# Designing an antibody Fv against an aphid zinc-finger protein

The target is the SPIN-DOC-like zinc-finger domain-containing protein from Aphidinae, possibly just one domain of it.

Target sequence: MNVSKKRKIDSECRVFQHKWINQYFVIENKGKVMCLVCRELISVLKEYNIKWHYESKHKVKYDSLYGQLREIEVNKLQ

Starting Fv, numbered sequentially along each chain: VH: EVKLQESGPSLVKPSQTLSLTCSVTGDSVTNINLSWIRQFPGNRLEYMGFVNRFGKTGYNPSLKSRISITRDTSKNQYYLDLNSVTTEDTAVYYCANLGGEYWGQGTTVTVSS VL: DIELTQSPATLSVTPGNSVSISCRASQSITDPLPARFFFWYQQKSHESPRLLIKYVDELASGIPSRFSGSGSGTDFTLSINSVETEDLAVYFCQQLTNDNATFGGGTKLEIK

Computed backbone of the complex, before any changes:
Amino acid sequence: MNVSKKRKIDSECRVFQHKWINQYFVIENKGKVMCLVCRELISVLKEYNIKWHYESKHKVKYDSLYGQLREIEVNKLQ
Amino acid sequence: EVKLQESGPSLVKPSQTLSLTCSVTGDSVTNINLSWIRQFPGNRLEYMGFVNRFGKTGYNPSLKSRISITRDTSKNQYYLDLNSVTTEDTAVYYCANLGGEYWGQGTTVTVSS
Amino acid sequence: DIELTQSPATLSVTPGNSVSISCRASQSITDPLPARFFFWYQQKSHESPRLLIKYVDELASGIPSRFSGSGSGTDFTLSINSVETEDLAVYFCQQLTNDNATFGGGTKLEIK
Repeated sequence: MNVSKKRKIDSECRVFQHKWINQYFVIENKGKVMCLVCRELISVLKEYNIKWHYESKHKVKYDSLYGQLREIEVNKLQ
Repeated sequence: EVKLQESGPSLVKPSQTLSLTCSVTGDSVTNINLSWIRQFPGNRLEYMGFVNRFGKTGYNPSLKSRISITRDTSKNQYYLDLNSVTTEDTAVYYCANLGGEYWGQGTTVTVSS
Repeated sequence: DIELTQSPATLSVTPGNSVSISCRASQSITDPLPARFFFWYQQKSHESPRLLIKYVDELASGIPSRFSGSGSGTDFTLSINSVETEDLAVYFCQQLTNDNATFGGGTKLEIK
């Protein structure tokens, strides 16, 4: 009962969201998330961990790209 | 291979709205970042605006009061509307991806009485 | 807005010789990332523009190696080594910002 509920909640939170590509400069790679900026793998497929990586490592430099330049940079790094 | 094709009227009267279509084959508009660019007589190019793969737009400030870029994901098409045209809007109109890697053929629009 | 001034307006060259086309920005192209969003296009008569150089100095796919780009700050150059007759075209520089883009006025390359 208790173990079953924990497993269900965890699995429901682990779907890669297409919008994260532009939000955090990431892609899905073999069930994991890869950062396009530094090429590190983020093994936990949850927005909190992906956001933390971006904000702690890349935010200062990459938040200045928005609008069309952000799209162009995402495509360049892919 | 992604292909873009502009279409619409070749003649528009002053004060009317110019409406153009960019039709896409080879990929979905949900995967493309698309821009509209026009070329005046005498070759000068002007960036008009874009719509990204999520449907967010940005416009050249000089056109922002008159321009609208939209898309229809089911028809796989983009649309350009330019309101209140004058003879100064006579140009060849192109759709192209944001990186400039592929362009439509362009469509000539003349604004004349 | 950043204005781009190309020079010369017209070039005439014998095949086999090399040319350079200058594009000058009214402001340094440093934000948000230095000089990276700068592009060159070729346009032949009655055709759409064709991407030649991306990100200042990267050849676009399918572009011959006789084309190259360079520059930083306000000064950018397109170079064509050993010009060929097929290079007859107008050449445009372009810069992009987050919200807009501007093109240079063009340089017409004529072949003698």

Nothing here is measured: all structures and effects on binding are computed predictions.

## The loops around target Tyr66 and Gln68

The first mutant combines heavy-chain Phe50Leu + Arg53Ala with light-chain Leu33Phe. Phe50 rests on target Gly67 and Gln68, Arg53 only grazes the region around target His18 and Glu71, and Leu33 lies against target Lys61 and Leu65. Predicted binding is sharply reduced, and no reliable complex emerges. Losing the ring at position 50 could matter, but the substitutions cannot be separated.

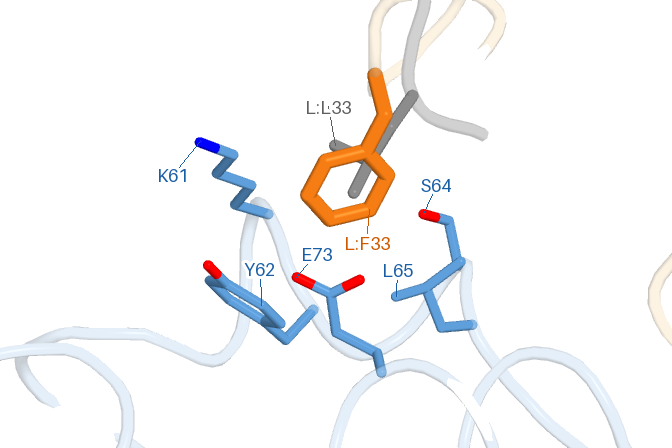
Light-chain Leu33Phe near target Lys61 and Leu65, with the old side chain gray, the new one orange and target residues blue. In every panel, a dashed line is a polar contact in that particular model; the text goes by what most predictions agree on, which may be fewer bonds.

Next comes light-chain Asn98Thr + Asp99Gly. Both original residues touch target Tyr66: Asp99 hydrogen-bonds to it, while Asn98 bonds to the backbone of target Ser64, Tyr66 and Gln68 and leans on Leu69. Computed binding goes down steeply, leaving the placement of the Fv uncertain. Threonine probably cannot reproduce the amide's hydrogen bonds, and glycine may loosen the loop.

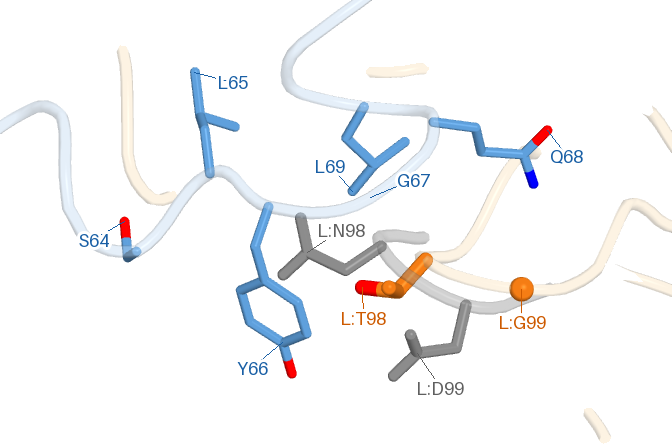
Light-chain Asn98Thr + Asp99Gly beside target Ser64 through Leu69.

Light-chain Phe37Glu + Asn98His alters the same asparagine along with a ring that covers target Leu65, Leu69 and Ile72. The calculation strongly disfavors the pair and finds no convincing binding mode. A carboxylate is a poor partner for these aliphatic side chains, since burying it costs hydration, though the histidine may share the blame.

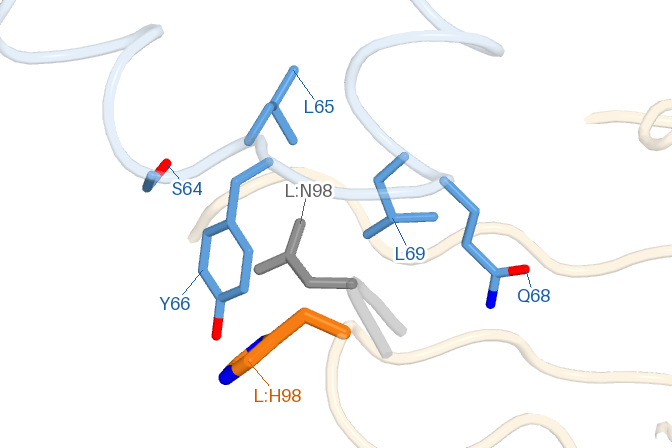
Light-chain Asn98His overlaid on the parent sequence's pose, with target Ser64, Tyr66 and Leu69.

Heavy-chain Asn33Lys, at a position touching target Glu71, is then paired with light-chain Asn98Ile, at the backbone-binding asparagine. This mutant is far inferior by the score. Lys33 gains a salt bridge to target Glu71 and a hydrogen bond to Asn75. Ile98 still contacts target Tyr66 and Leu69, but its side chain cannot hydrogen-bond to the Ser64 and Tyr66 backbone, and light-chain Asp99 loses its bond to Tyr66. The new ion pair apparently does not make up for these losses.

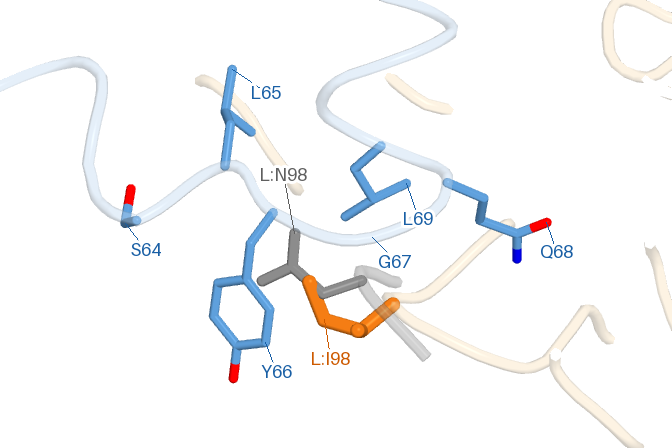
Light-chain Asn98Ile with target Ser64, Tyr66, Gln68 and Leu69.

Heavy-chain Phe50Tyr + Arg53Leu with light-chain Asp99Asn revisits the ring over target Gly67 and Gln68, the loosely engaged arginine, and the aspartate bonded to target Tyr66. Predicted binding is reduced. Tyr50 keeps its packing and adds a hydrogen bond to the target Gln68 backbone, but Leu53 only skims target His18 and Asn22, and Asn99 has little hold on Tyr66. The weakened Tyr66 contact or the missing arginine may outweigh the added bond.

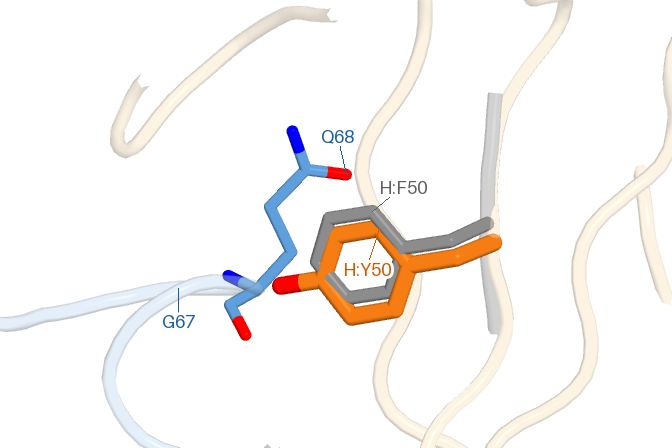
Heavy-chain Phe50Tyr next to target Gly67 and Gln68.

The following mutant joins heavy-chain Arg53Ala to light-chain Pro32Thr + Tyr55Asn. Besides the arginine, it replaces a proline touching target Ser64 and a tyrosine lying across target Ile72 and Lys76. It is computed to be highly unfavorable, with no dependable pose. Asparagine offers much less packing surface than tyrosine, and Arg53 may do more than its faint contacts suggest, but neither idea is tested alone.

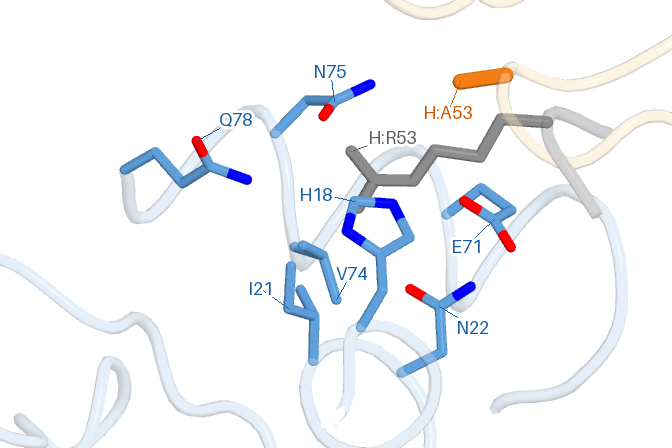
Heavy-chain Arg53Ala with target His18, Ile21, Glu71 and Asn75.

Light-chain Asn98His + Asp99Asn returns to the neighbors that hydrogen-bond around target Tyr66. Computed binding goes down. His98 retains bonds to the target Tyr66 and Gln68 backbone and reaches Leu65, but misses Ser64. Asn99 again makes only glancing contact, and heavy-chain Leu98 slips off target Glu71. Histidine thus seems only a partial stand-in for asparagine. The drop is smaller than when His98 accompanies Glu37, hinting that light-chain Phe37 is valuable.

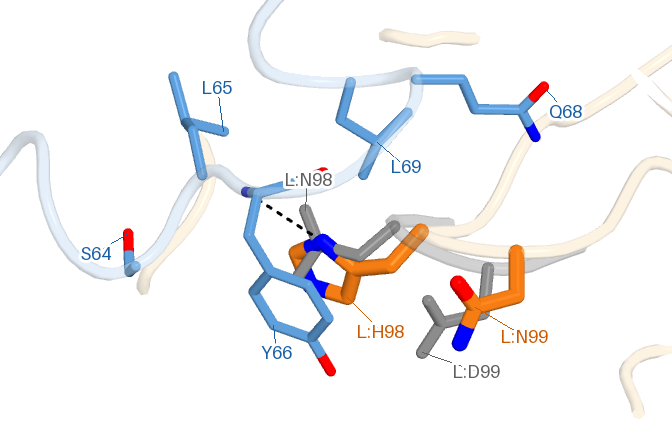
Light-chain Asn98His + Asp99Asn facing target Ser64, Leu65, Tyr66 and Leu69.

Light-chain Asp99Glu lengthens the acid that bonds to target Tyr66. Predicted binding is essentially unchanged, and the parent sequence stays. Glu99 still lies against Tyr66 without the hydrogen bond, while heavy-chain Leu98 loses contact with target Glu71. Both lost contacts appear dispensable, so they are weak explanations for the earlier declines. The Asn99 mutants may instead suffer from looser packing, the lost charge or their companion substitutions.

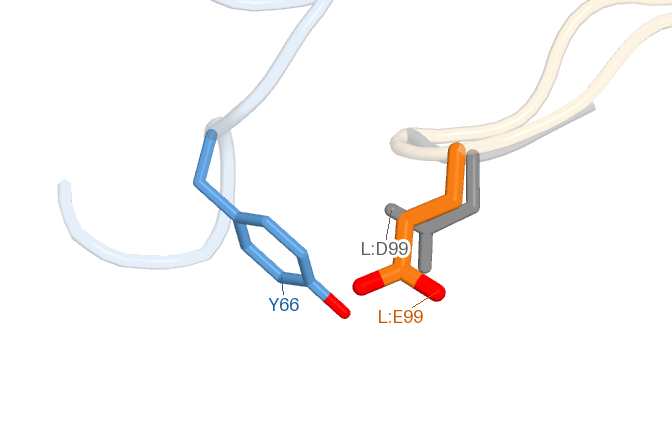
Light-chain Asp99Glu beside target Tyr66.

## The light chain along target Ile72 and Lys76

In light-chain Arg36Ile + Leu96Ala, the arginine has no persistent target contact, whereas the leucine sits against target Ile72. The pair is strongly disfavored by the calculation, and no trustworthy complex forms. Alanine could leave a gap beside Ile72, or the branched isoleucine could disturb the loop carrying light-chain Phe37.

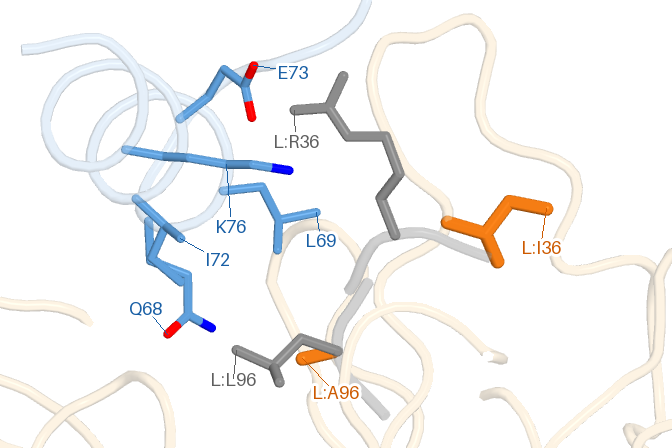
Light-chain Leu96Ala + Arg36Ile near target Leu69, Ile72 and Lys76.

Light-chain Tyr55His puts a smaller ring where tyrosine spans target Ile72 and Lys76. The score is about level, so the substitution is not kept. His55 holds on to Lys76 but leaves Ile72, and heavy-chain Leu98 again leaves target Glu71. A ring against the lysine's long side chain may be enough here.

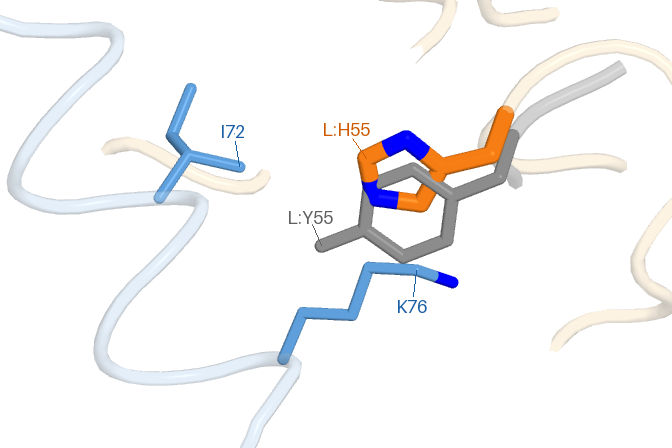
Light-chain Tyr55His with target Ile72 and Lys76.

Light-chain Arg36Lys keeps the positive charge at a position with no steady partner on the target. Computed binding hardly moves, and Arg36 remains. Lys36 also stays clear of the target, although nearby light-chain Pro34 now touches target Tyr62 and Leu65. Either basic residue appears to suit this loop.

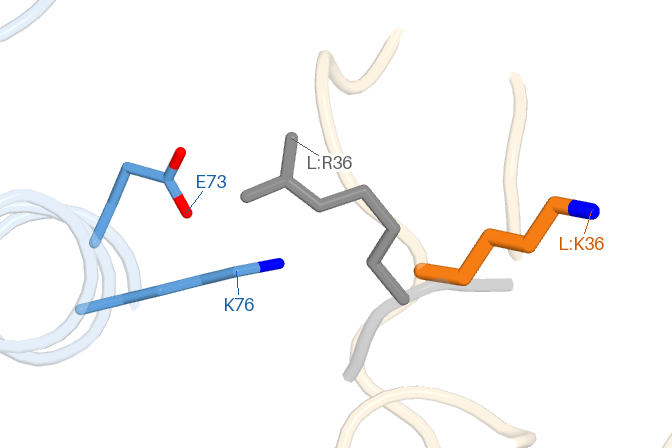
Light-chain Arg36Lys with target Glu73 and Lys76.

## The heavy chain around target Glu71 and Asn75

Heavy-chain Asn33Ala + Phe50Trp shrinks a residue touching target Glu71 and enlarges the ring over target Gly67 and Gln68. Predicted binding is improved, and this mutant becomes the parent sequence.

Both new residues keep the old partners, and heavy-chain Arg53 settles against Glu71. Meanwhile heavy-chain Asn52 loses its hydrogen bond to Glu71, and light-chain Leu33 and Tyr55 lose packing on target Lys61 and Ile72, respectively. Glycine leaves the target backbone exposed, which plausibly suits a broad indole, and alanine may make room for it. The credit belongs to the pair.

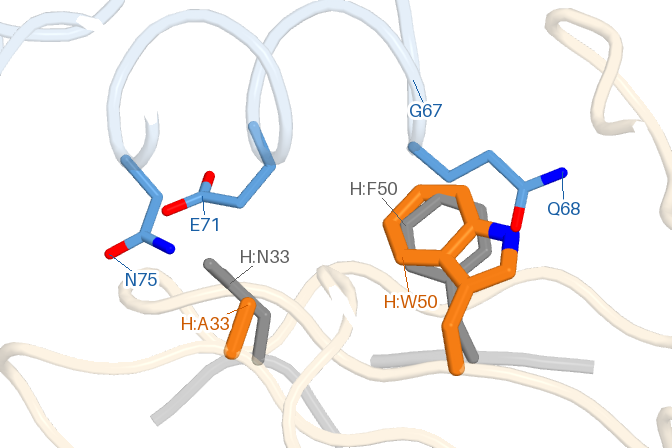
Heavy-chain Phe50Trp + Asn33Ala with target Gly67, Gln68 and Glu71.

Heavy-chain Glu101Asp shortens a side chain that hydrogen-bonds to target Asn75 in the new parent sequence. The calculation is largely indifferent, and Glu101 stays. Asp101 makes no lasting contact, suggesting that the bond is worth little more than the bonds to water that would replace it.

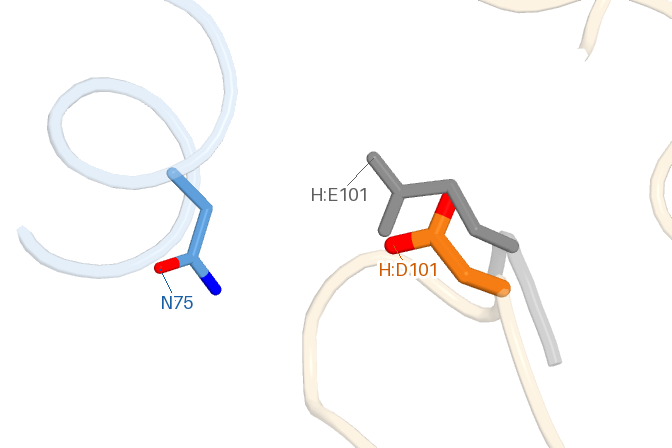
Heavy-chain Glu101Asp near target Asn75.

Heavy-chain Asn52Thr changes a residue that now simply rests against target Glu71. The mutant is superior by the score and is carried forward. Thr52 keeps that contact, while the backbone of heavy-chain Arg53 gains a hydrogen bond to Glu71. Light-chain Tyr55 and Asn98 also pick up bonds to the backbone of target Ile72 and Gln68, respectively. The compact, branched threonine may shape its loop so that the whole Fv seats better.

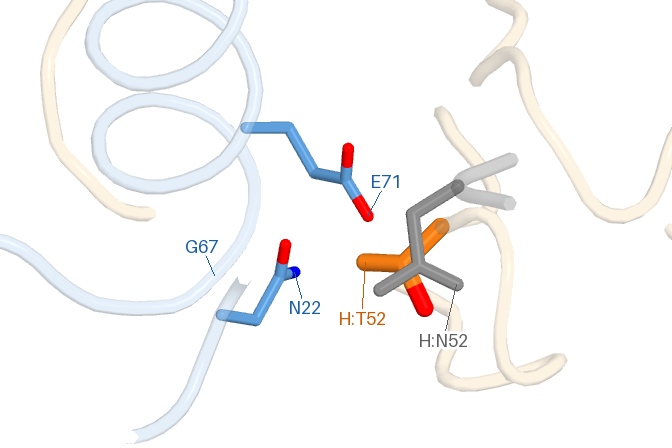
Heavy-chain Asn52Thr with target Asn22, Gly67 and Glu71.

## Contacts across both chains

Light-chain Tyr55Ser + Asn98Tyr removes the ring that lies on target Lys76 and bonds to the Ile72 backbone, along with the amide beside target Ser64 and Tyr66. Computed binding falls a long way.

Ser55 hydrogen-bonds to Lys76 but provides no packing. Tyr98 keeps the Ser64 backbone bond and contact with Tyr66 and Leu69, yet loses the bonds to the Tyr66 and Gln68 backbone. Light-chain Leu33 also leaves Ser64. The likely problem is too little side chain at 55, too much at 98, or both.

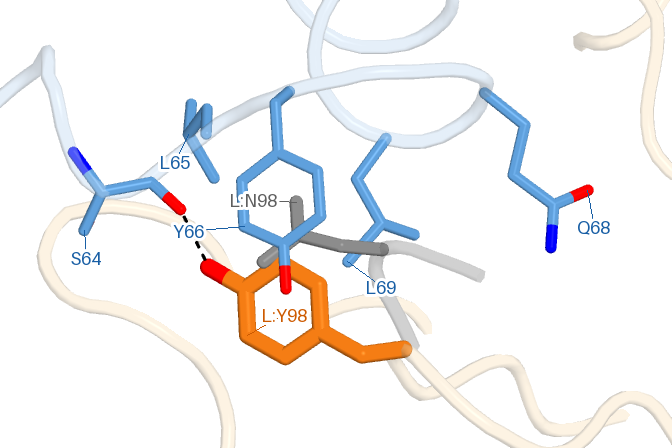
Light-chain Asn98Tyr with target Ser64, Tyr66, Gln68 and Leu69.

Heavy-chain Glu101Gly deletes the side chain bonded to target Asn75. Predicted binding stays about the same, as does the parent sequence. Gly101 has no stable contact, and heavy-chain Arg53 takes over the bond to Asn75. Elsewhere, heavy-chain Thr52 leaves target Glu71, and light-chain Leu33 shifts from target Ser64 to Lys61, displacing light-chain Pro34 as its partner. As with aspartate, the glutamate's bond looks optional.

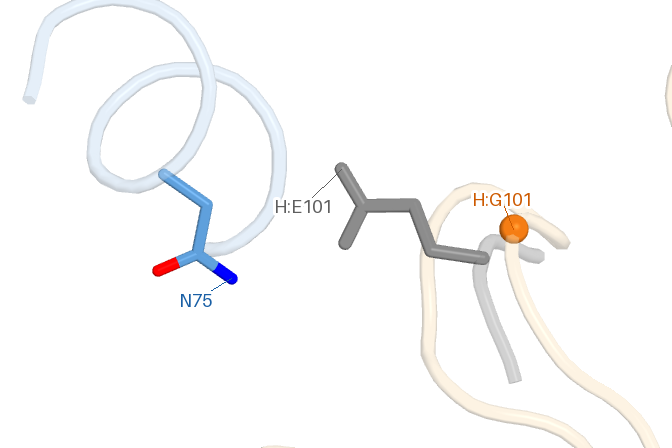
Heavy-chain Glu101Gly near target Asn75.

Heavy-chain Phe54Asp comes together with light-chain Pro32Glu + Tyr55Phe. Phe54 lies against target His18, Lys19 and Asn22, Pro32 just brushes target Ser64, and Tyr55 engages target Ile72 and Lys76. The combination is computed to be favorable and replaces the parent sequence.

Asp54 hydrogen-bonds to target Asn22, which heavy-chain Arg53 now also touches. Phe55 gives up the backbone bond but packs against both Ile72 and Lys76, with light-chain Ala35 joining it at Lys76. Glu32 has no regular partner. An acid may suit the polar, lysine-bearing patch near Asn22, and a plain ring may suit Ile72, but their separate contributions are unknown.

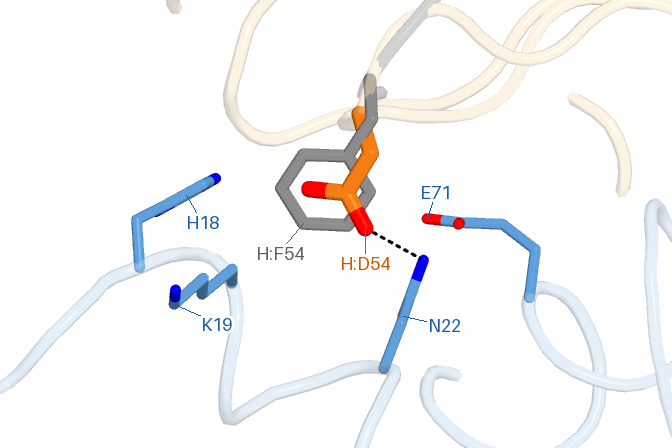
Heavy-chain Phe54Asp with target His18, Lys19 and Asn22.

## The assembled interface

That mutant is the best design overall, with a confidently modelled interface and predicted binding far better than at the start. It carries heavy-chain Asn33Ala + Phe50Trp + Asn52Thr + Phe54Asp and light-chain Pro32Glu + Tyr55Phe.

Final sequence: VH: EVKLQESGPSLVKPSQTLSLTCSVTGDSVTNIALSWIRQFPGNRLEYMGWVTRDGKTGYNPSLKSRISITRDTSKNQYYLDLNSVTTEDTAVYYCANLGGEYWGQGTTVTVSS VL: DIELTQSPATLSVTPGNSVSISCRASQSITDELPARFFFWYQQKSHESPRLLIKFVDELASGIPSRFSGSGSGTDFTLSINSVETEDLAVYFCQQLTNDNATFGGGTKLEIK

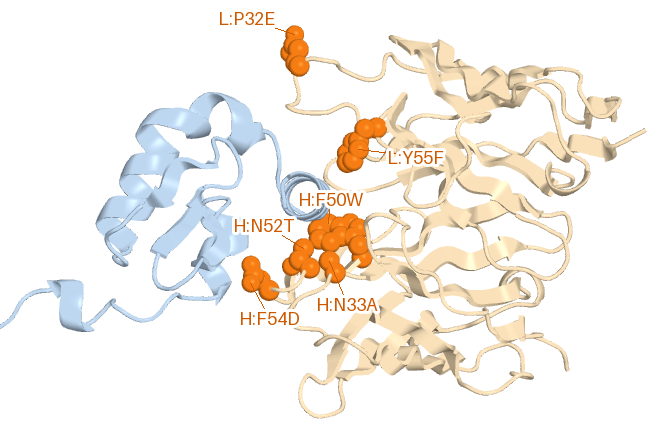
The final complex, with the target pale blue, the binder pale orange and side chains that differ from the start as orange spheres.

The predictions favor a binder that pairs hydrogen bonds around target Ser64 to Gln68 with nonpolar cover for target Leu65, Leu69 and Ile72. Light-chain Asn98 reaches the target backbone, and every mutant replacing it scores lower, although none changes it alone. Target Gln68 is held by heavy-chain Tyr47 and the backbone of light-chain Thr97 and Asn100. Light-chain Phe37 and heavy-chain Leu98 supply hydrophobic packing, and light-chain position 55 seems to want a ring against target Lys76, which also forms a salt bridge with light-chain Glu58.

On the heavy chain, the calculations favor Trp50 over target Gly67 and Gln68 together with a small Ala33, and threonine at 52. Arg53 ends up in a salt bridge with target Glu71, and Asp54 offers a polar partner to target Asn22. Heavy-chain 101 is permissive, while light-chain 36 and 99 accept swaps that preserve charge.

The predictions argue against combinations that replace light-chain Asn98 or heavy-chain Arg53, put a charge at light-chain 37, trim light-chain Leu96, or remove the rings at heavy-chain 50 and light-chain 55. They also give little reason to chase an extra hydrogen bond or salt bridge at the expense of the existing fit.